The target is L-rhamnose mutarotase from Victivallis.

Target sequence: MRNAFLLKLRPGCAEEYRRRHAAIWPDMLRALRNAGVADYTIWLDSRSGTLFAQRIVAAPERLDALRRDPVFQRWQESMAELLEPDPDGCGPSTVPLEELFHLD

Starting nanobody, numbered sequentially along the chain: EVQLVESGGGLVQPGGSLRLSCAASGVNLRNYYAGWFRQAPGKGREFVATHDSPSSGGRTNYADSVKGRFTISRDNAGNSVYLQMNSLRAEDTAVYYCLFLNLANLWPGSSGSYWGQGTQVTVSS

The two are predicted to dock like this:
């Protein structure tokens, strides 16, 4: 199933965000693959700092279980300083998206 | 405050039918993945049926053990999910949980997932 969401970078953080993902931990890649994630792409609108993330999720309940995976937690914590926080909750601000159109 | 209200469980004879309902309030879950899971005594939680977001075409998936007997549906607003259970069997006896997941927020301690409290379904002659 295709799934997408938005994140927002803090001002001035785009290059560091890119650099850290270029050096993404092998264990983090393995955790994502084991959770059934494929075709994961993150796009940046450099004018606004908006990140658009899209991926295939084969097993939503397995992906949800990542919230308890220590590698995933450490990665999320390491990246949090670059992202606008959720003003009303824990962690980064996220906006789940609605798929309006798809062509195979 | 977010509330999930589950209903429709109970005792039924083999071959009977039940309809489970789960209604969410206090939050917009239109873009959340939704589903039904079940847990029999002494077993792990098992996938039953899933419904993606209505905006994603409302795609459904079923466990092989329930295909052709159970139908998941979701209202147009996406905040209620239903499970129509027909031709019930003794092995369908379990606590059934509804689930809504925000897969965009997997931060520990976040409110990115909502599980119902469970509703008992008992199939017994």
């Amino acid at each position: 199933m295709r799934n997408a969401f938005l994140l927002k970078l803090r001002p001035g953080c785009a290059e560091e965000y890119r650099r850290r993902h270029a050096a993404i931990w092998p264990d983090m890649l393995r955790a994502l693959r084991n959770a059934g994630v494929a075709d994961y792409t993150i796009w940046l609108d450099s004018r606004s700092g908006t990140l658009f993330a899209q991926r295939i999720v084969a097993a939503p309940e397995r992906l949800d279980a990542l919230r308890r995976d220590p590698v995933f937690q450490r990665w999320q914590e390491s990246m949090a300083e670059l992202l606008e926080p959720d003003p009303d909750g824990c962690g980064p601000s996220t906006v789940p998206l609605e798929e309006l159109f798809h062509l195979d | 405050e977010v509330q999930l209200v589950e209903s429709g469980g109970g005792l039924v004879q083999p071959g009977g039918s039940l309809r489970l309902s789960c209604a969410a309030s206090g939050v917009n879950l239109r873009n959340y993945y939704a589903g039904w899971f079940r847990q029999a005594p002494g077993k792990g939680r098992e996938f039953v049926a899933t419904h993606d977001s209505p905006s994603s075409g409302g795609r459904t998936n079923y466990a092989d053990s329930v295909k052709g007997r159970f139908t998941i549906s979701r209202d147009n607003a996406g905040n209620s999910v239903y499970l129509q259970m027909n031709s019930l069997r003794a092995e369908d006896t379990a606590v059934y949980y509804c689930l809504f997941l925000n897969l965009a927020n997997l931060w520990p301690g976040s409110s990115g997932s909502y599980w119902g409290q469970g509703t008992q379904v008992t199939v017994s002659s």

Structures and outcomes here are computed rather than measured, with each effect coming from a comparison of predicted interfaces.

The first mutant combines R30S and Y33G in CDR1 with L106P in CDR3, and is predicted to destabilize the complex. In the parent, the best design so far, R30 forms a salt bridge with the target's E98, Y33 rests on its M1 and P60, and L106 lies against its L63, R67 and F72. The mutant has no reliable pose, perhaps because it gives up a charge pair and nonpolar bulk together.

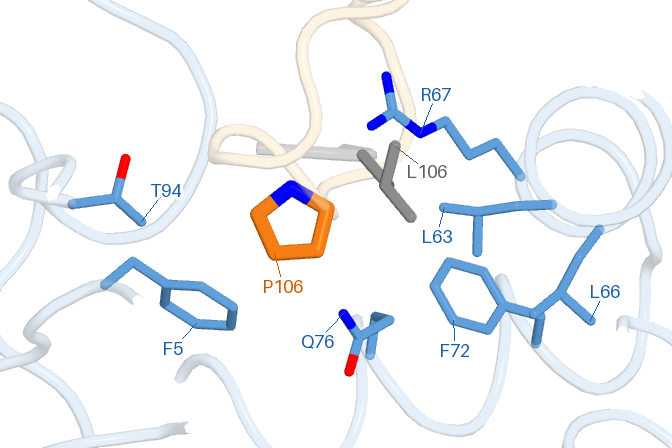
L106P near target L63, R67 and F72, with the old side chain gray, the new one orange and target residues blue. Only one of the repeated predictions is pictured each time, with dashes for its possible hydrogen bonds; the text follows the consensus of the predictions, so the two can differ.

N31H, L106H and W107R are predicted to destabilize the complex severely. The parent's N31 touches target P96, while W107 spreads across target Q76, E77, A80 and C90 to P92. No convincing pose emerges, but a flexible, charged arginine seems a poor substitute for that broad ring.

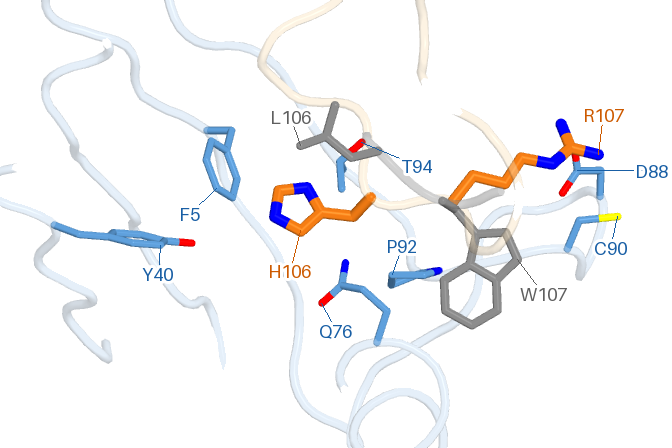
W107R and L106H among target F5, Q76, C90 and P92.

For Y32F with L101R, the prediction is strong destabilization. Y32 has no consistent contact, whereas CDR3's L101 sits against the target's P60 and D64. Arginine could in principle pair with that aspartate, yet the model finds no dependable arrangement.

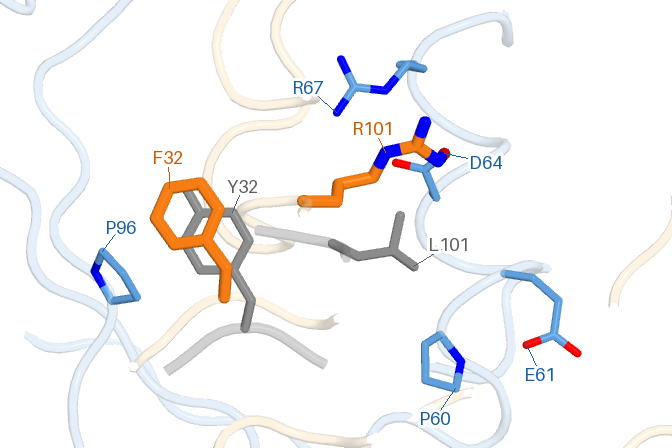
L101R and Y32F with target P60, E61, D64 and P96.

N28T in CDR1 and P54A in CDR2 leave predicted stability about the same. Neither position holds a steady contact before or after. The nanobody's R59 gains a salt bridge to target E99, without evident benefit, and the parent stays.

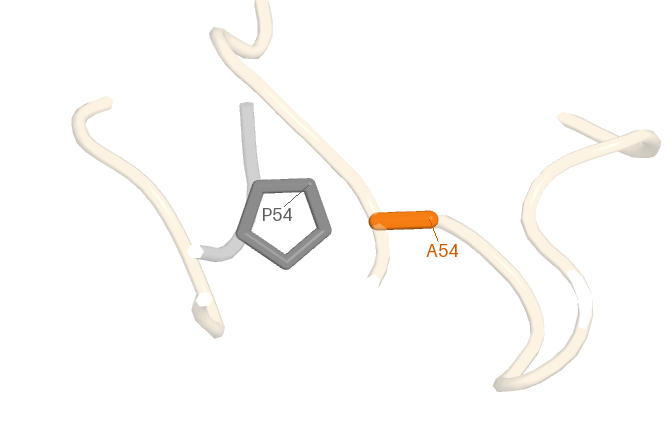
P54A, with no target residue close enough to draw.

Together, S56A, L101S and S113T are predicted to destabilize the complex. Position 56 loses a faint contact with target E99, and T113 gains a hydrogen bond to target R67. But S101 only grazes the surface leucine covered, and packing on the target's M1 and P96 thins out, which may outweigh the new bond.

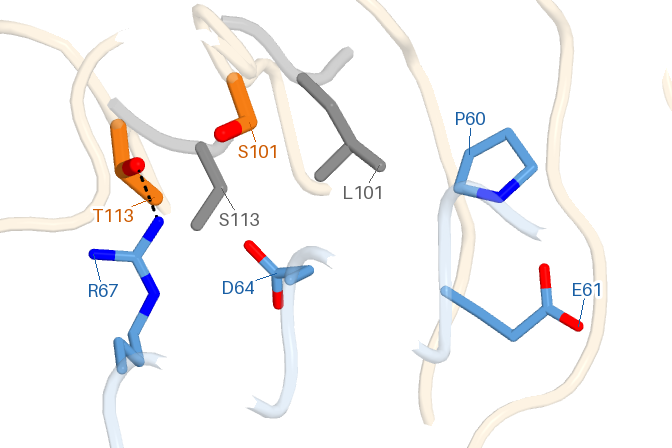
L101S and S113T beside target P60, D64 and R67.

The CDR3 replacements L103Y and N105I bring a large predicted destabilization. In the parent, L103 nestles against target N3, P60 and L63, and the backbones of 103 and 105 hydrogen-bond to target R55 and R67, respectively. The mutant's placement is uncertain; a bulky ring or a branched side chain may disturb this closely fitted stretch.

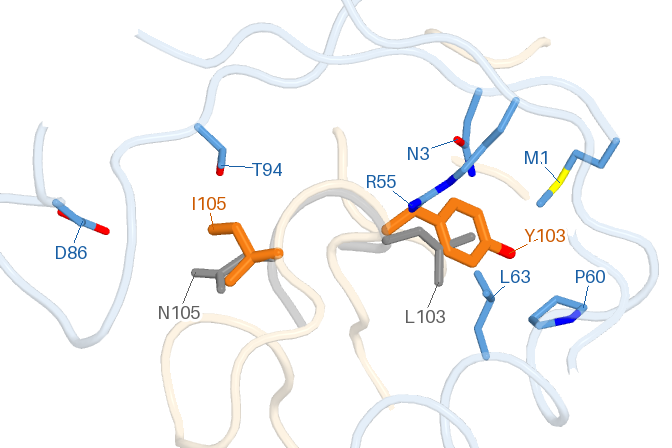
L103Y and N105I near target N3, R55, P60 and L63.

A mutant carrying P54S, G57S and L101G is predicted to destabilize the complex. It has no trustworthy pose. Of these positions only 101 makes steady contact in the parent, so losing the leucine against target P60 and D64 is a plausible cause.

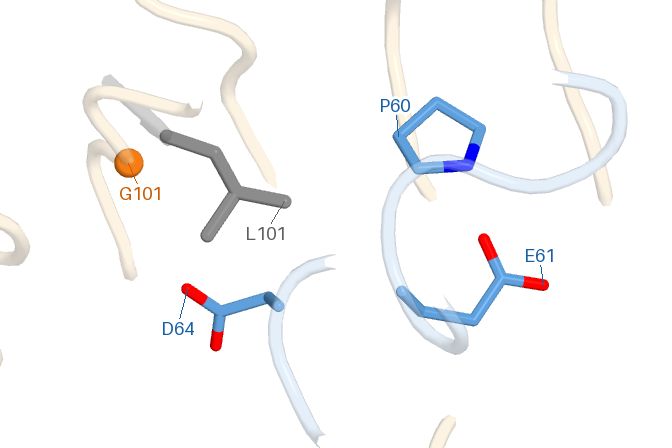
L101G facing target P60, E61 and D64.

Pairing P54S with G109R is predicted to stabilize the complex, and this mutant becomes the parent. Unlike proline or alanine, S54 has a hydroxyl, and it hydrogen-bonds to the backbone of target E99 while resting against that residue. R109 merely brushes target C90, as glycine did, and Y33 adds contact with target N3. The contacts point toward the serine, though it is never tested alone.

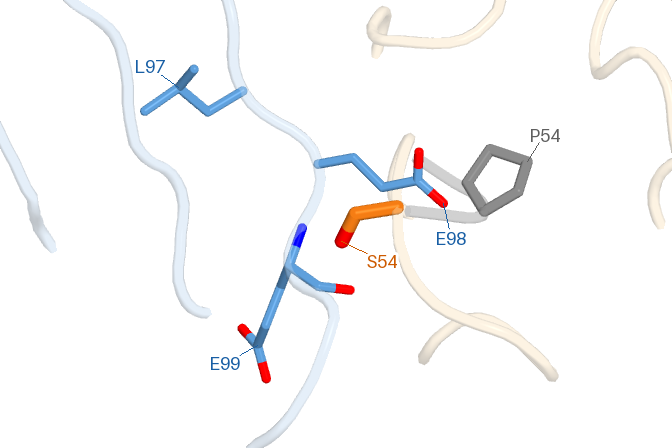
P54S near target L97, E98 and E99, with the old binder laid onto the new pose.

With N31D, G112S and S113G, predicted stability is essentially unchanged, so the parent is kept. D31 still touches target P96 but loses asparagine's hydrogen bond to its backbone. S112 remains peripheral, and G113's backbone bonds to target R67. As the pose shifts, new contacts with target E61 appear and R30's salt bridge goes, apparently an even trade.

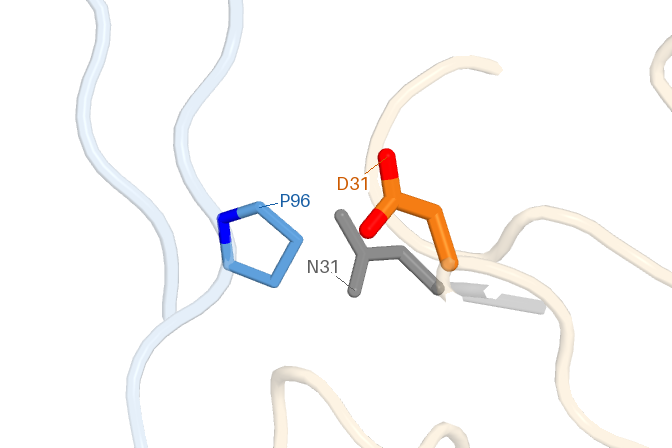
N31D beside target P96, with the old binder laid onto the new pose.

S55N, A104V and P108L are predicted to stabilize the complex, and all three carry forward. Position 55 trades a backbone bond to target E98 for one to E99. V104 keeps alanine's contacts with target F5 and P96, reaches N3 and bonds through its backbone to R55. L108 gives up proline's contact with target Q73 for a backbone bond to R67.

The pose shifts here too, with the nanobody's S56, N102 and L103 gaining hydrogen bonds to target R2, R67 and N3, respectively. This network, all involving backbone atoms, may more than repay losses such as R30's salt bridge.

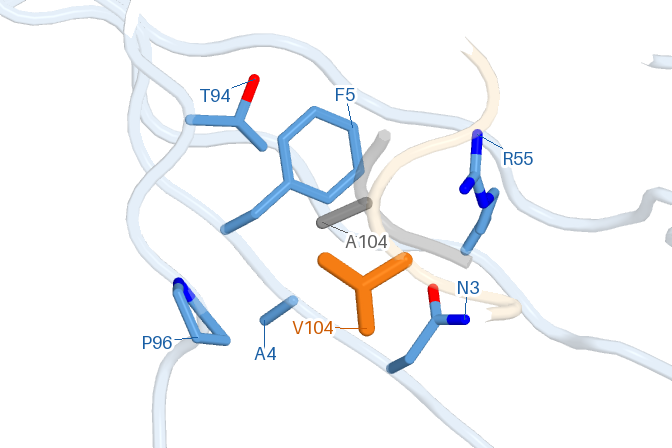
A104V among target N3, F5, R55 and P96.

Combining S56I, V104A and L106D is predicted to destabilize the complex. Isoleucine leans on target E98 but cannot make serine's hydrogen bond to the R2 backbone, and A104 loses valine's contacts with target N3 and R55. D106 forms salt bridges with the target's R55 and R67 and keeps touching F72, but gives up L63. The bridges evidently do not suffice here, where L103 also loses packing.

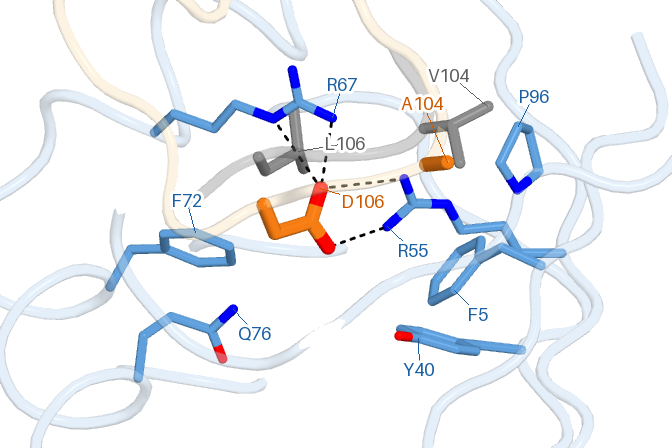
L106D and V104A near target F5, R55, R67 and F72.

When V104A and L106D come with S110F, the complex is predicted to be greatly destabilized. The same salt bridges form, and F110 meets target R68 where serine had no steady partner. However, A104 now touches only target P96, and L103 again leaves target P60 and L63. The new ring may be pulling CDR3 out of place.

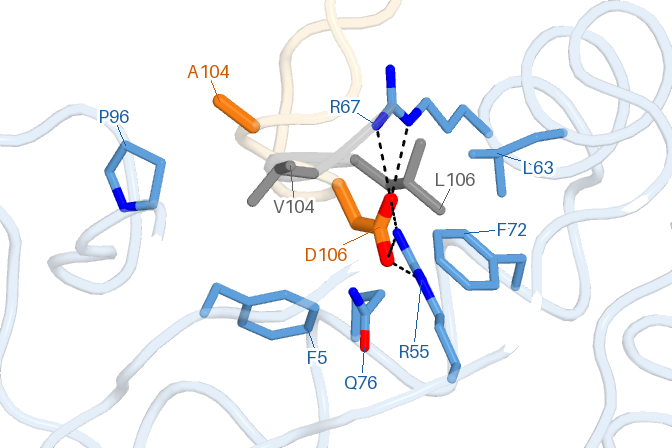
L106D and V104A with target R55, L63, R67 and P96.

L108D plus S113N is predicted to destabilize the complex sharply. D108 retains the backbone bond to target R67, and N113 turns a glancing contact into a hydrogen bond with target D64. The cost may lie farther away, where N55, S56 and L103 lose their bonds to target E99, R2 and N3.

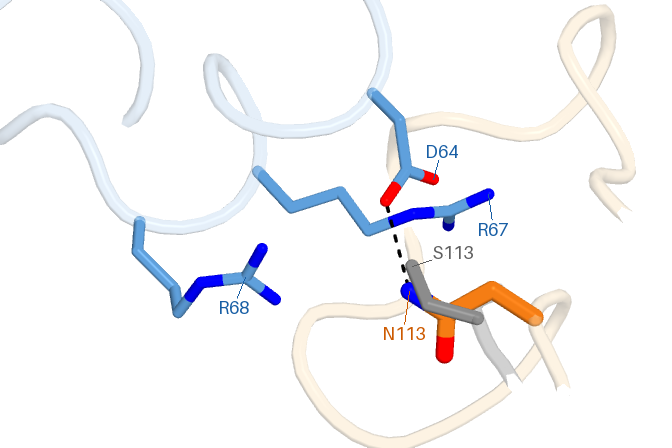
S113N beside target D64, R67 and R68.

Introducing N55G, L108F and R109W gives a large predicted destabilization. In the parent, N55 and L108 make backbone bonds to the target, and R109 now lies against target Q73 and hydrogen-bonds to Q76. Two new aromatic rings may suit this polar helix poorly, but without a credible pose that remains a guess.

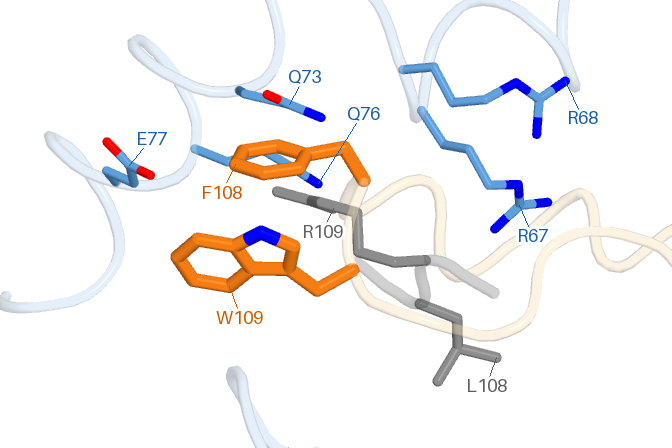
L108F and R109W near target R67, Q73 and Q76, with the mutant laid onto the parent's pose.

L101Y, L103Q and S113V are predicted to destabilize the complex heavily. The parent's S113 is marginal, but L101 touches target D64, and L103 fits among target M1, P60, L63 and D64. The model cannot place the mutant with confidence, possibly because a polar amide enters a largely nonpolar site.

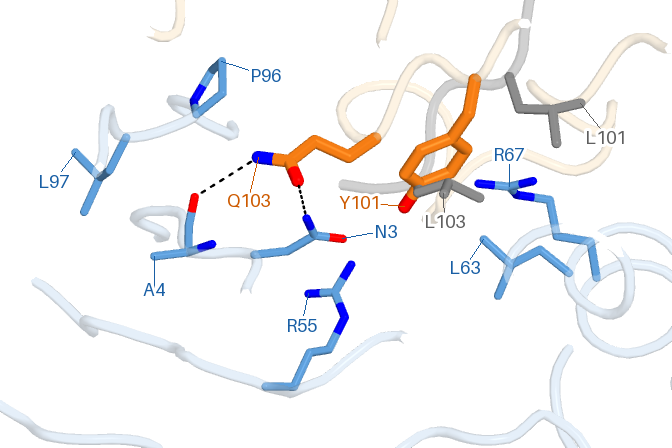
L103Q and L101Y near target N3, R55, L63 and R67.

For Y33N, S56H and L101Y, the predicted destabilization is also large, with no reliable pose. Asparagine offers less nonpolar surface for target M1 and P60, histidine displaces the serine bonded to target R2, and tyrosine may crowd the leucine's site. Any of these could contribute.

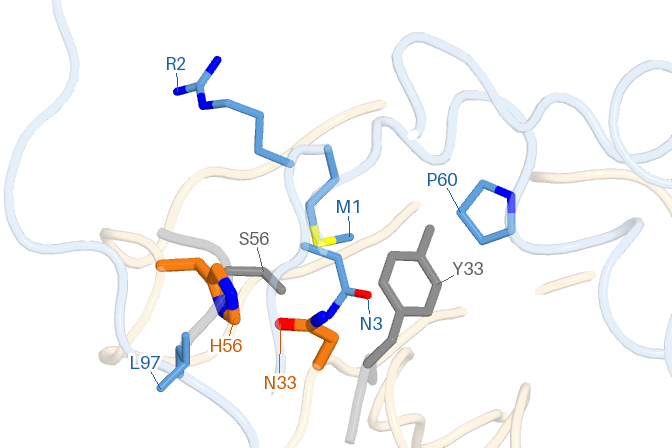
S56H and Y33N near target M1, R2 and P60.

Y33L with V104A and L106D is predicted to stabilize the complex, making this the new parent. L33 preserves tyrosine's packing on target M1 and P60, and A104 sits on target F5 and P96. D106 bridges the target's R55 and R67, while W107 gains contact with target L7 and a bond to the Q76 backbone. Much of this also occurs in the S56I mutant, so the contacts do not explain the opposite outcomes. The value of the V104A and L106D pair appears to depend on what accompanies it.

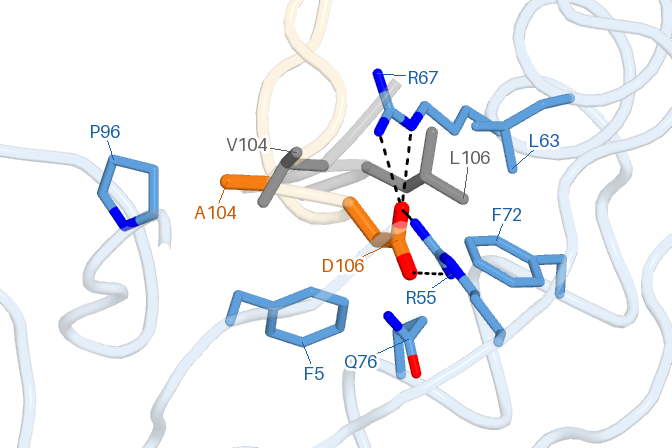
L106D and V104A among target F5, R55, R67, F72 and P96.

This is the best design overall, predicted with a confident interface to form a far more stable complex than the start. It carries Y33L, P54S, S55N, L106D, P108L and G109R, with position 104 back to alanine.

Final sequence: EVQLVESGGGLVQPGGSLRLSCAASGVNLRNYLAGWFRQAPGKGREFVATHDSSNSGGRTNYADSVKGRFTISRDNAGNSVYLQMNSLRAEDTAVYYCLFLNLANDWLRSSGSYWGQGTQVTVSS

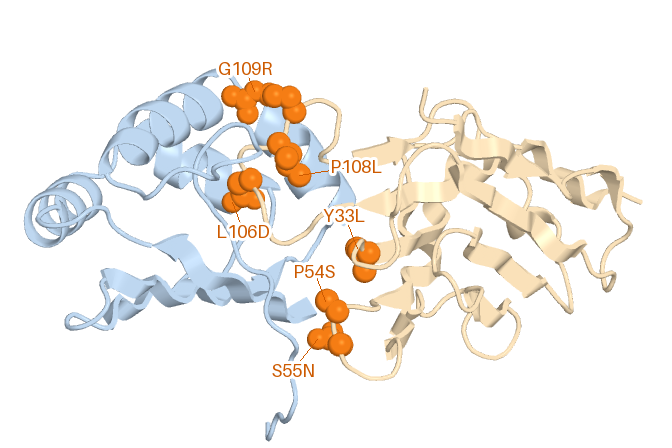
The final complex, with the target pale blue, the nanobody pale orange and side chains that differ from the start as orange spheres.

Against this target, the predictions favor an interface carried mainly by CDR3. They keep leucine at 101 against the target's P60 and D64, leucine at 103 with its backbone bonded to target N3 and R55, a small nonpolar residue at 104 over target F5 and P96, and tryptophan at 107 across target L7, Q76, L83 and P92. Position 106 takes leucine or, in a suitable setting, an aspartate that pairs with target R55 and R67. Outside CDR3, they favor a sizeable hydrophobic side chain at 33 for target M1 and P60, and tentatively a serine at 54.

The predictions disfavor mutants that replace L101, L103 or W107, put glycine or asparagine at 33, or add aromatic bulk at 108 to 110, although each of these replacements is seen only alongside others. They also caution against trusting one new hydrogen bond or salt bridge when packing or backbone bonds are lost elsewhere.